A binder for the tetratricopeptide repeat protein from Bradyrhizobium faces a mixed surface. Its helices and loops set hydrophobic side chains beside charged ones, so an antibody has to cover the greasy parts without burying a charge that has no partner.

The target sequence: MALALDDYDRSIRANANRADVFNSRCFTRAIVGRLQEALADCEQSLKMAPNDAYTLDSRALAHLKLGDLDAAIADYDAALNIKPGLDGSLYGRGLAKRKKGDSEGAERDIAAAKAINAGIADVFSHYGVE

The starting antibody Fv: VH: QVQLVQSGAEVKKPGSSVKVSCKASGGTLLLYKVHWVRQAPGQGLEYLGYIWPLIGYANYNEKFKGRVTITADKSTSTAYMELSSLRSEDTAVYYCAREDRHSRYYTEEYWGQGTMVTVSS VL: DVVMTQSPLSLPVTLGQPASISCRSSQSLLDLNGDTNLYWFQQRPGQSPRRLIYKISNRDSGVPDRFSGSGSGTDFTLKISRVEAEDVGVYYCMQSTPTTWTFGQGTKLEIK

Nothing here is measured in a laboratory: the structures are predicted, and every outcome is judged by computation. Residues are numbered sequentially along each chain, not by an antibody scheme. Binder residues carry VH or VL, and all others belong to the target. Each design is compared with the parent sequence, the best one up to that point.

Do VH L54Y, VH Y105W and VL L32D together help or hurt? At the start, VH L54 rests on T28 and I31, VH Y105 hydrogen-bonds to D52, and VL L32 lies against G85 and I116. They hurt predicted binding badly. No reliable pose emerges, so the cause is uncertain, although both leucines give way to more polar side chains that may suit their neighbours poorly.

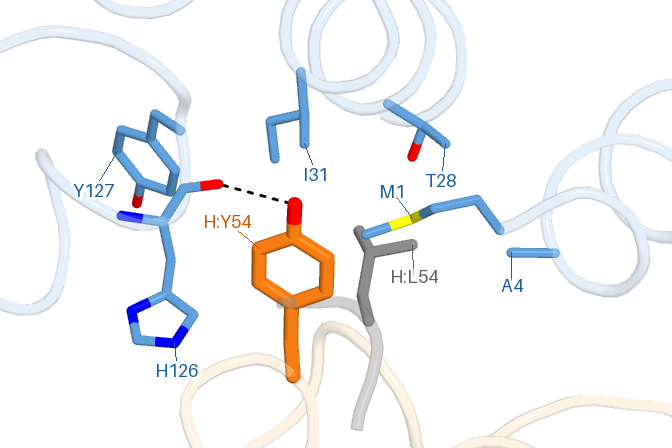
VH L54Y is shown with the old side chain in gray, the new one in orange, and target residues including T28, I31 and Y127 in blue. Here and below, any dashes link polar atoms that lie close in one sampled model; the description keeps to bonds found in a majority of the models.

If the parent sequence acquires VH D100K, which way does binding move? This CDR-H3 aspartate has no lasting contact with the target. Binding is predicted to move upward, and the replacement is carried forward. The lysine finds no steady partner either, so contacts do not explain the gain. Reversing the charge may suit a site that carries D20, D52 and D57.

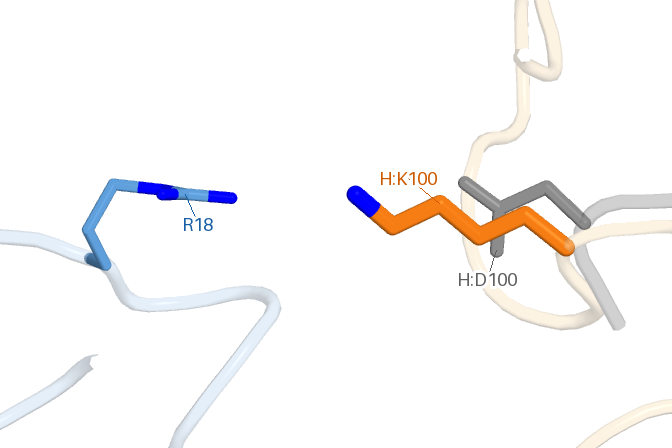
VH D100K is shown with target R18.

Do VH I55H, VL L32M and VL D35Y weaken or strengthen the grip? VH I55 nestles among I31, H126 and Y127, VL L32 meets G85 and I116, and VL D35 just grazes K83. They greatly weaken the predicted grip, and the binder cannot be placed with confidence. A polar histidine may be a poor substitute for a packed isoleucine, but any of the three could be responsible.

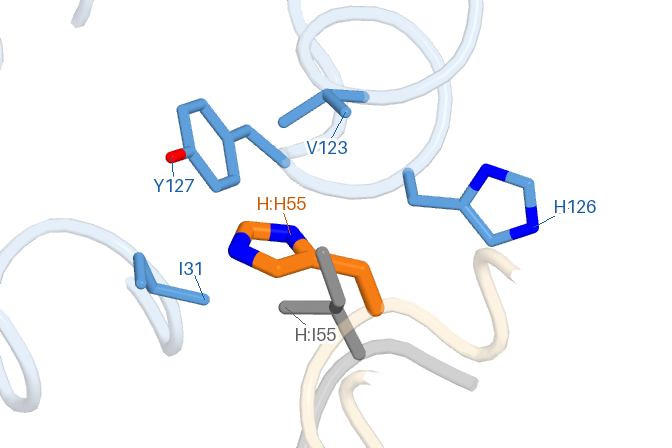
VH I55H is laid onto the earlier design's pose beside target I31, V123, H126 and Y127.

With VH Y57H, VH R101K and VL L32S, would the binder hold on more firmly? VH Y57 lies along D122, V123 and H126, VH R101 leans on F27, and VL L32 covers G85 and I116. No, it is predicted to hold far less firmly, with no dependable pose. Each replacement shrinks a side chain that touches the target, so lost packing is a plausible cause.

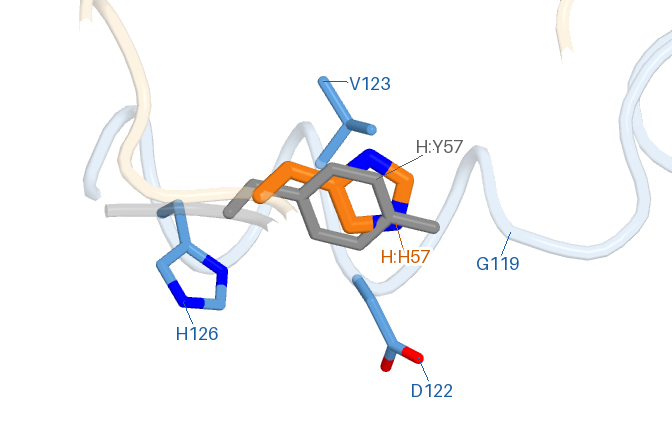
VH Y57H is overlaid on the earlier design's pose with target D122, V123 and H126.

How does a design with VH L31N, VH W52F and VL D35E compare with the parent sequence? There, VH L31 touches A4 and Y8, VH W52 spans F27, I31 and Y127, and VL D35 hardly reaches K83. It outperforms the parent in predicted affinity, and all three replacements are kept.

VH N31 hydrogen-bonds to T28 and the backbone of S24, VH F52 stays on F27, and VL E35, one methylene longer than aspartate, forms a salt bridge with K83. Elsewhere, VH K100 now pairs with D20, VH L54 reaches F27 and VH R104 meets D52, while VL P98 leaves N117. The credit cannot be assigned to any single replacement.

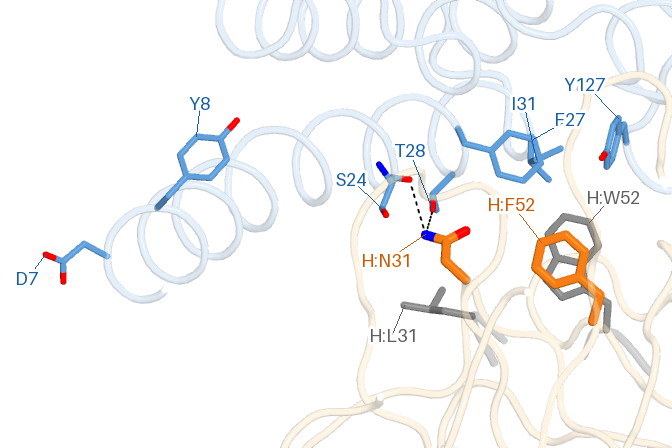
VH L31N and VH W52F are shown with target Y8, S24, F27, T28, I31 and Y127.

Consider VH S103I, VL L32R and VL E35Q, where the old residues respectively hydrogen-bond to D20, cover G85 and I116, and form a salt bridge with K83. Do they raise, lower or preserve binding? They lower predicted binding sharply. VH I103 has no stable contact, VL Q35 only brushes K83, and VL R32 keeps the leucine's neighbours. The bridge from VH K100 to D20 also goes, and VH L54 and VH R101 leave F27. Losing polar partners at both D20 and K83 probably contributes.

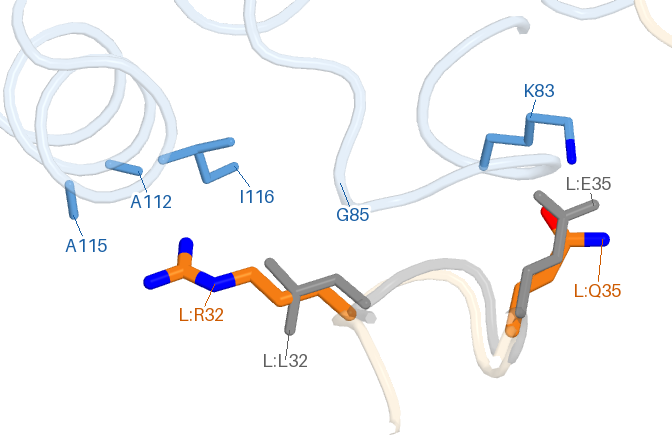
VL L32R and VL E35Q are shown with target K83, G85 and I116.

Does VH N31R alone help or hurt? The asparagine hydrogen-bonds to T28 and the S24 backbone. It hurts severely in the prediction, leaving no trustworthy pose. A long, charged arginine probably cannot be accommodated where a short amide sits so close to the helix.

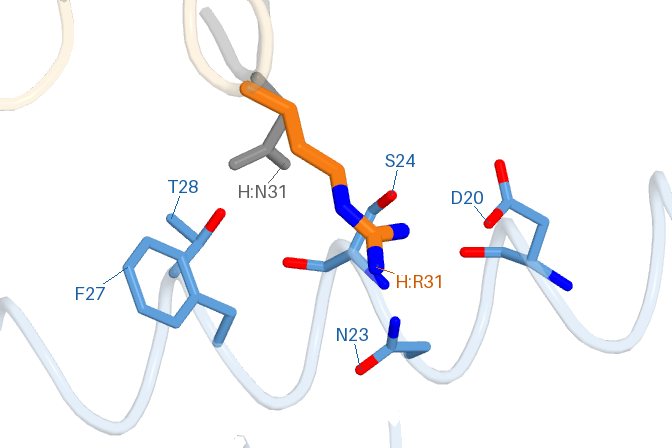
VH N31R is laid onto the earlier design's pose near target N23, S24, F27 and T28.

Suppose the parent sequence takes on VH R104S, VH Y105R and VL N33D: where does binding go? VH R104 rests on Y54 and forms a salt bridge with D52, VH Y105 skims A19, D20 and A49, and VL N33 touches K83 and hydrogen-bonds to the G85 backbone. Predicted binding stays about flat, and the parent is retained.

VH S104 hydrogen-bonds to D52 and still meets Y54, while VH R105 lies against D20. VL D33 keeps the backbone bond and forms a salt bridge with K83, but VL E35 loses its own bridge to that lysine, as VH K100 does to D20. The gains and losses seem to cancel.

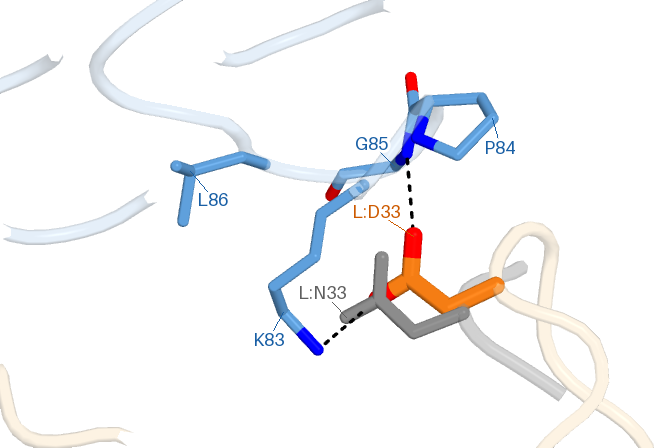
VL N33D is shown with target K83, P84, G85 and L86.

Does VH R104Y strengthen or weaken the hold, given that the arginine touches Y54 and pairs with D52? It weakens the modelled hold. The tyrosine lies against D52 but cannot balance its charge, and the Y54 contact is gone. VH N31 picks up Y8, while VL K55 comes close to the like charge of K83. Since serine is tolerated here, admittedly alongside other replacements, the trouble may be the ring's fit as much as the missing charge.

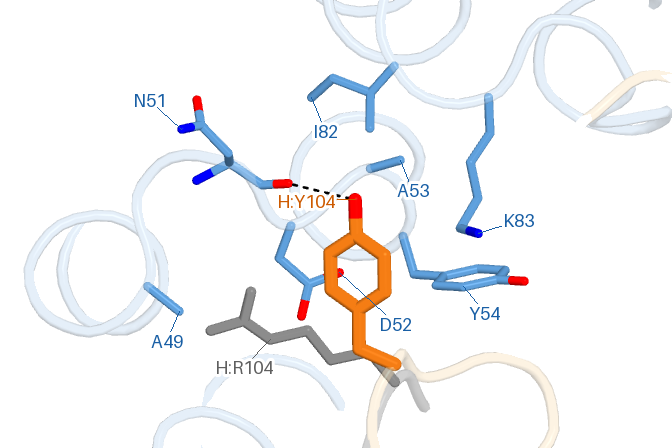
VH R104Y is shown with target D52, Y54 and K83.

Would VH N31R, VH I55R and VH G56D give a firmer hold? VH N31 bonds to S24 and T28, VH I55 sits among I31, H126 and Y127, and VH G56 is at the very edge of H126. No, the computed hold is far weaker, and no pose is convincing. VH N31R is already very damaging alone, so this design says little about the other two.

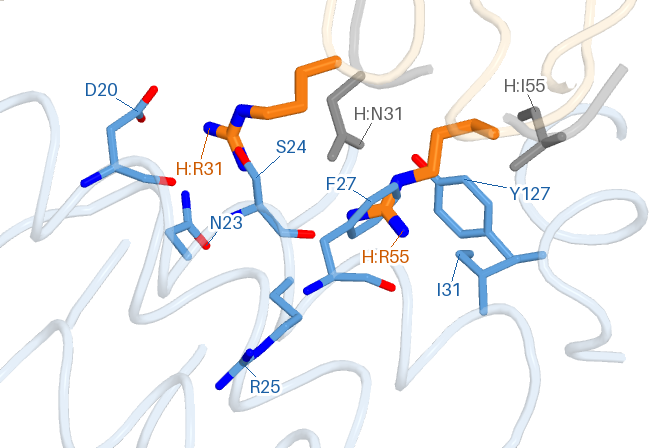
VH I55R and VH N31R are overlaid on the earlier design's pose with target S24, F27, I31 and Y127.

How does the combination of VH N31E, VH L54T and VH I55M measure up? In the parent sequence, VH N31 bonds to S24 and T28, VH L54 covers F27 and T28, and VH I55 contacts I31, H126 and Y127. It falls far short in predicted affinity. With no credible pose to inspect, one can only suspect the new charge against the helix or the reshaped hydrophobic tip of CDR-H2.

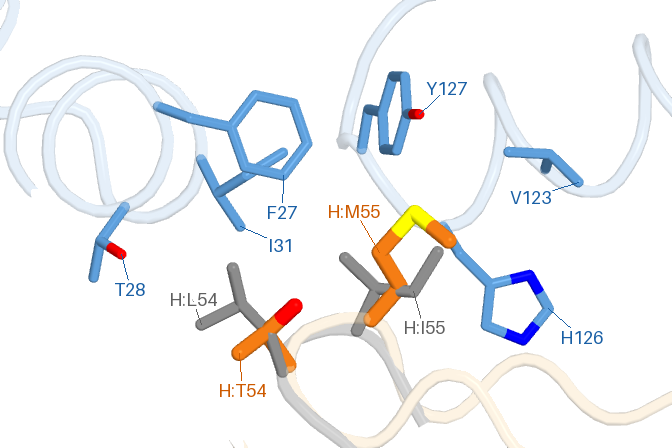
VH I55M and VH L54T are laid onto the earlier design's pose beside target F27, T28, I31, H126 and Y127.

Take VH R101F, VH S103Y and VL P98L, whose predecessors respectively lean on F27, hydrogen-bond to D20 and touch I116. Is binding raised, lowered or preserved? Predicted binding is lowered a great deal. VH F101 remains on F27, VH Y103 presses against D20 without the hydrogen bond, and VL L98 meets D87. VH L54 leaves F27, although VH N31 gains A4 and Y8 and VH H102 bonds to S58. Covering a carboxylate while removing one of its partners may be costly, but that effect is not isolated.

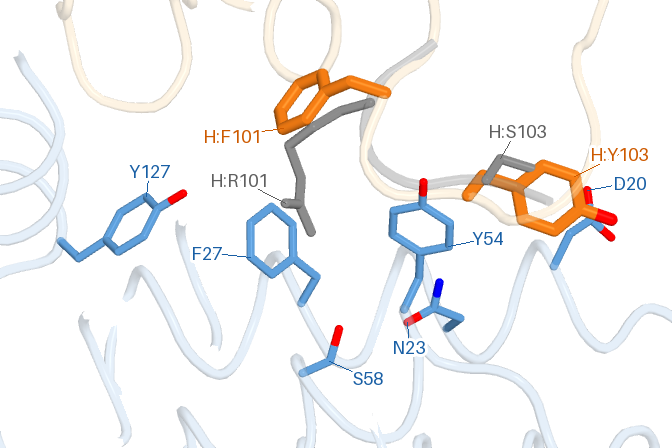
VH S103Y and VH R101F are shown with target D20, N23, F27 and Y54.

Do VH K33H, VH E109M and VL I56V help or hurt? None of the old residues is in steady contact with the target. They help predicted binding, and this design becomes the parent sequence. The new residues also lack steady contacts, but the interface shifts: VH H102 hydrogen-bonds to D57 and meets S58, and VH F52 reaches I31. Meanwhile VH I55 leaves I31, and VH L54 and VH R101 leave F27. The benefit is presumably indirect, perhaps through the way the loops are supported.

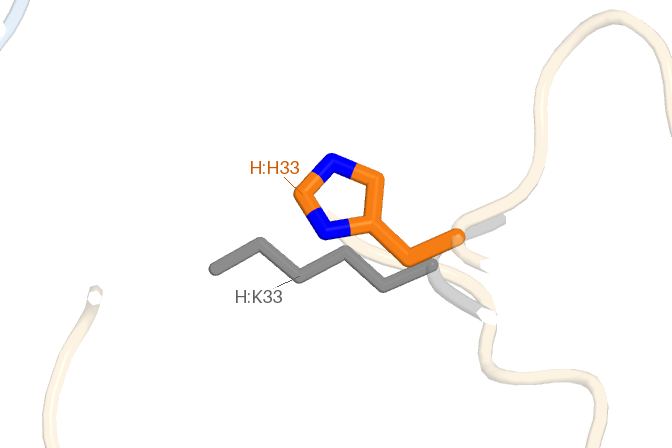
VH K33H is shown, with no target residue near enough to be drawn.

If VH N31L restores the starting leucine, in which direction does binding move? In the current parent, the asparagine only grazes S24 and T28. Probably nowhere: predicted binding stays level, and the asparagine is kept. The leucine settles against S24 and F27 while VH F52 loses I31, so one hydrophobic contact may simply substitute for another.

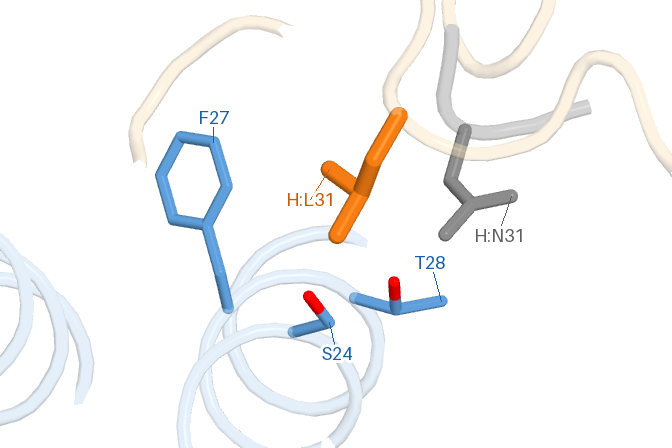
VH N31L is shown with target S24, F27 and T28.

Does VH N31T loosen or tighten the grip, replacing that same light touch on S24 and T28? Neither: the predicted grip is essentially unchanged, and the parent stays. The threonine lies against Y8 and hydrogen-bonds to it. A new hydrogen bond need not bring a net gain, perhaps because both partners give up water to form it.

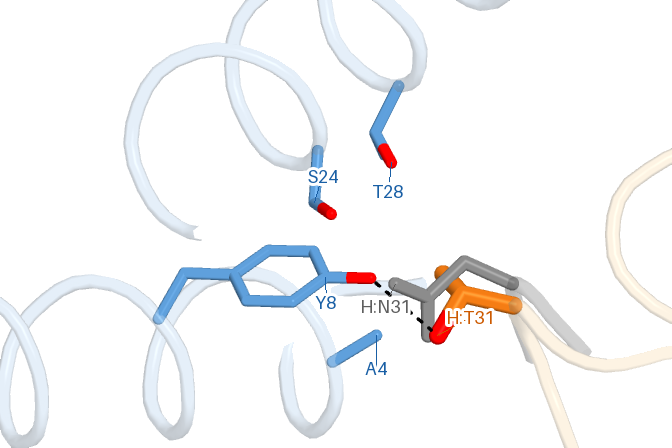
VH N31T is shown with target A4, Y8, S24 and T28.

Would the binder hold more firmly with VH K100D, VH M109T and VL L32R? VH K100 forms a salt bridge with D20 and a hydrogen bond with S24, VH M109 has no regular contact, and VL L32 covers G85 and I116. No, it is expected to hold far less firmly. Neither VH D100 nor VH T109 has a steady partner, and VL R32 keeps only I116. VH H102 loses Y54, D57 and S58, though VH I55 regains I31. Repulsion between VH D100 and D20 may displace CDR-H3, which would agree with the earlier single replacement there.

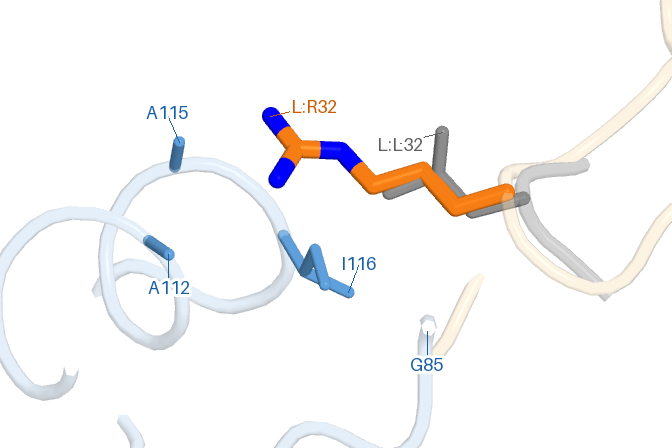
VL L32R is shown with target G85, A112, A115 and I116.

The best design overall carries VH L31N, VH K33H, VH W52F, VH D100K, VH E109M, VL D35E and VL I56V. It is predicted to bind far better than the start, with a confidently modelled interface.

Its sequence: VH: QVQLVQSGAEVKKPGSSVKVSCKASGGTLLNYHVHWVRQAPGQGLEYLGYIFPLIGYANYNEKFKGRVTITADKSTSTAYMELSSLRSEDTAVYYCAREKRHSRYYTEMYWGQGTMVTVSS VL: DVVMTQSPLSLPVTLGQPASISCRSSQSLLDLNGETNLYWFQQRPGQSPRRLIYKVSNRDSGVPDRFSGSGSGTDFTLKISRVEAEDVGVYYCMQSTPTTWTFGQGTKLEIK

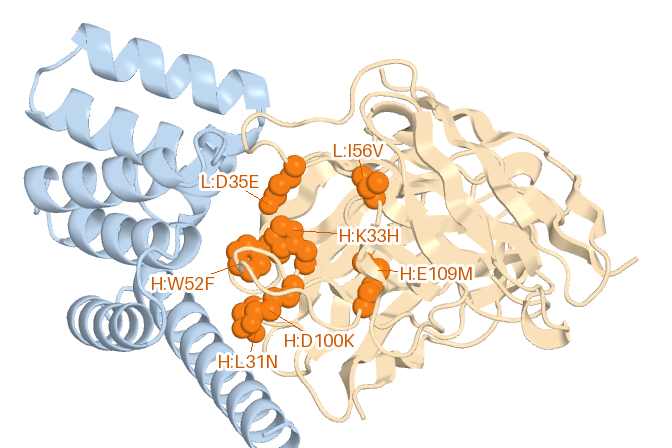
The whole final complex is shown with the target in pale blue, the binder in pale orange, and side chains that differ from the start as orange spheres.

The predictions favor a hydrophobic CDR-H2 against this target, with VH F52 on F27 and I31, VH L54 on T28 and I31, VH I55 on H126 and Y127, and VH Y57 along D122, V123 and H126. In CDR-H3 they favor positive charge and hydrogen-bond donors facing the aspartates: VH K100 and a small VH S103 at D20, VH H102 at D57, and VH R104 over D52 and Y54. The lysine has the clearest support, since it improves predicted binding on its own. In CDR-L1 they favor VL L32 on G85 and I116, VL N33 bonded to the G85 backbone, and an acid such as VL E35 within reach of K83.

At VH position 31, neutral asparagine, leucine and threonine fare alike. The predictions argue against arginine there, tyrosine at VH 104 and aspartate at VH 100. Every design that replaces VL L32, VH L54, VH I55, VH Y57 or VH S103 also fares far worse, so these are best kept, although each is only ever changed alongside other residues.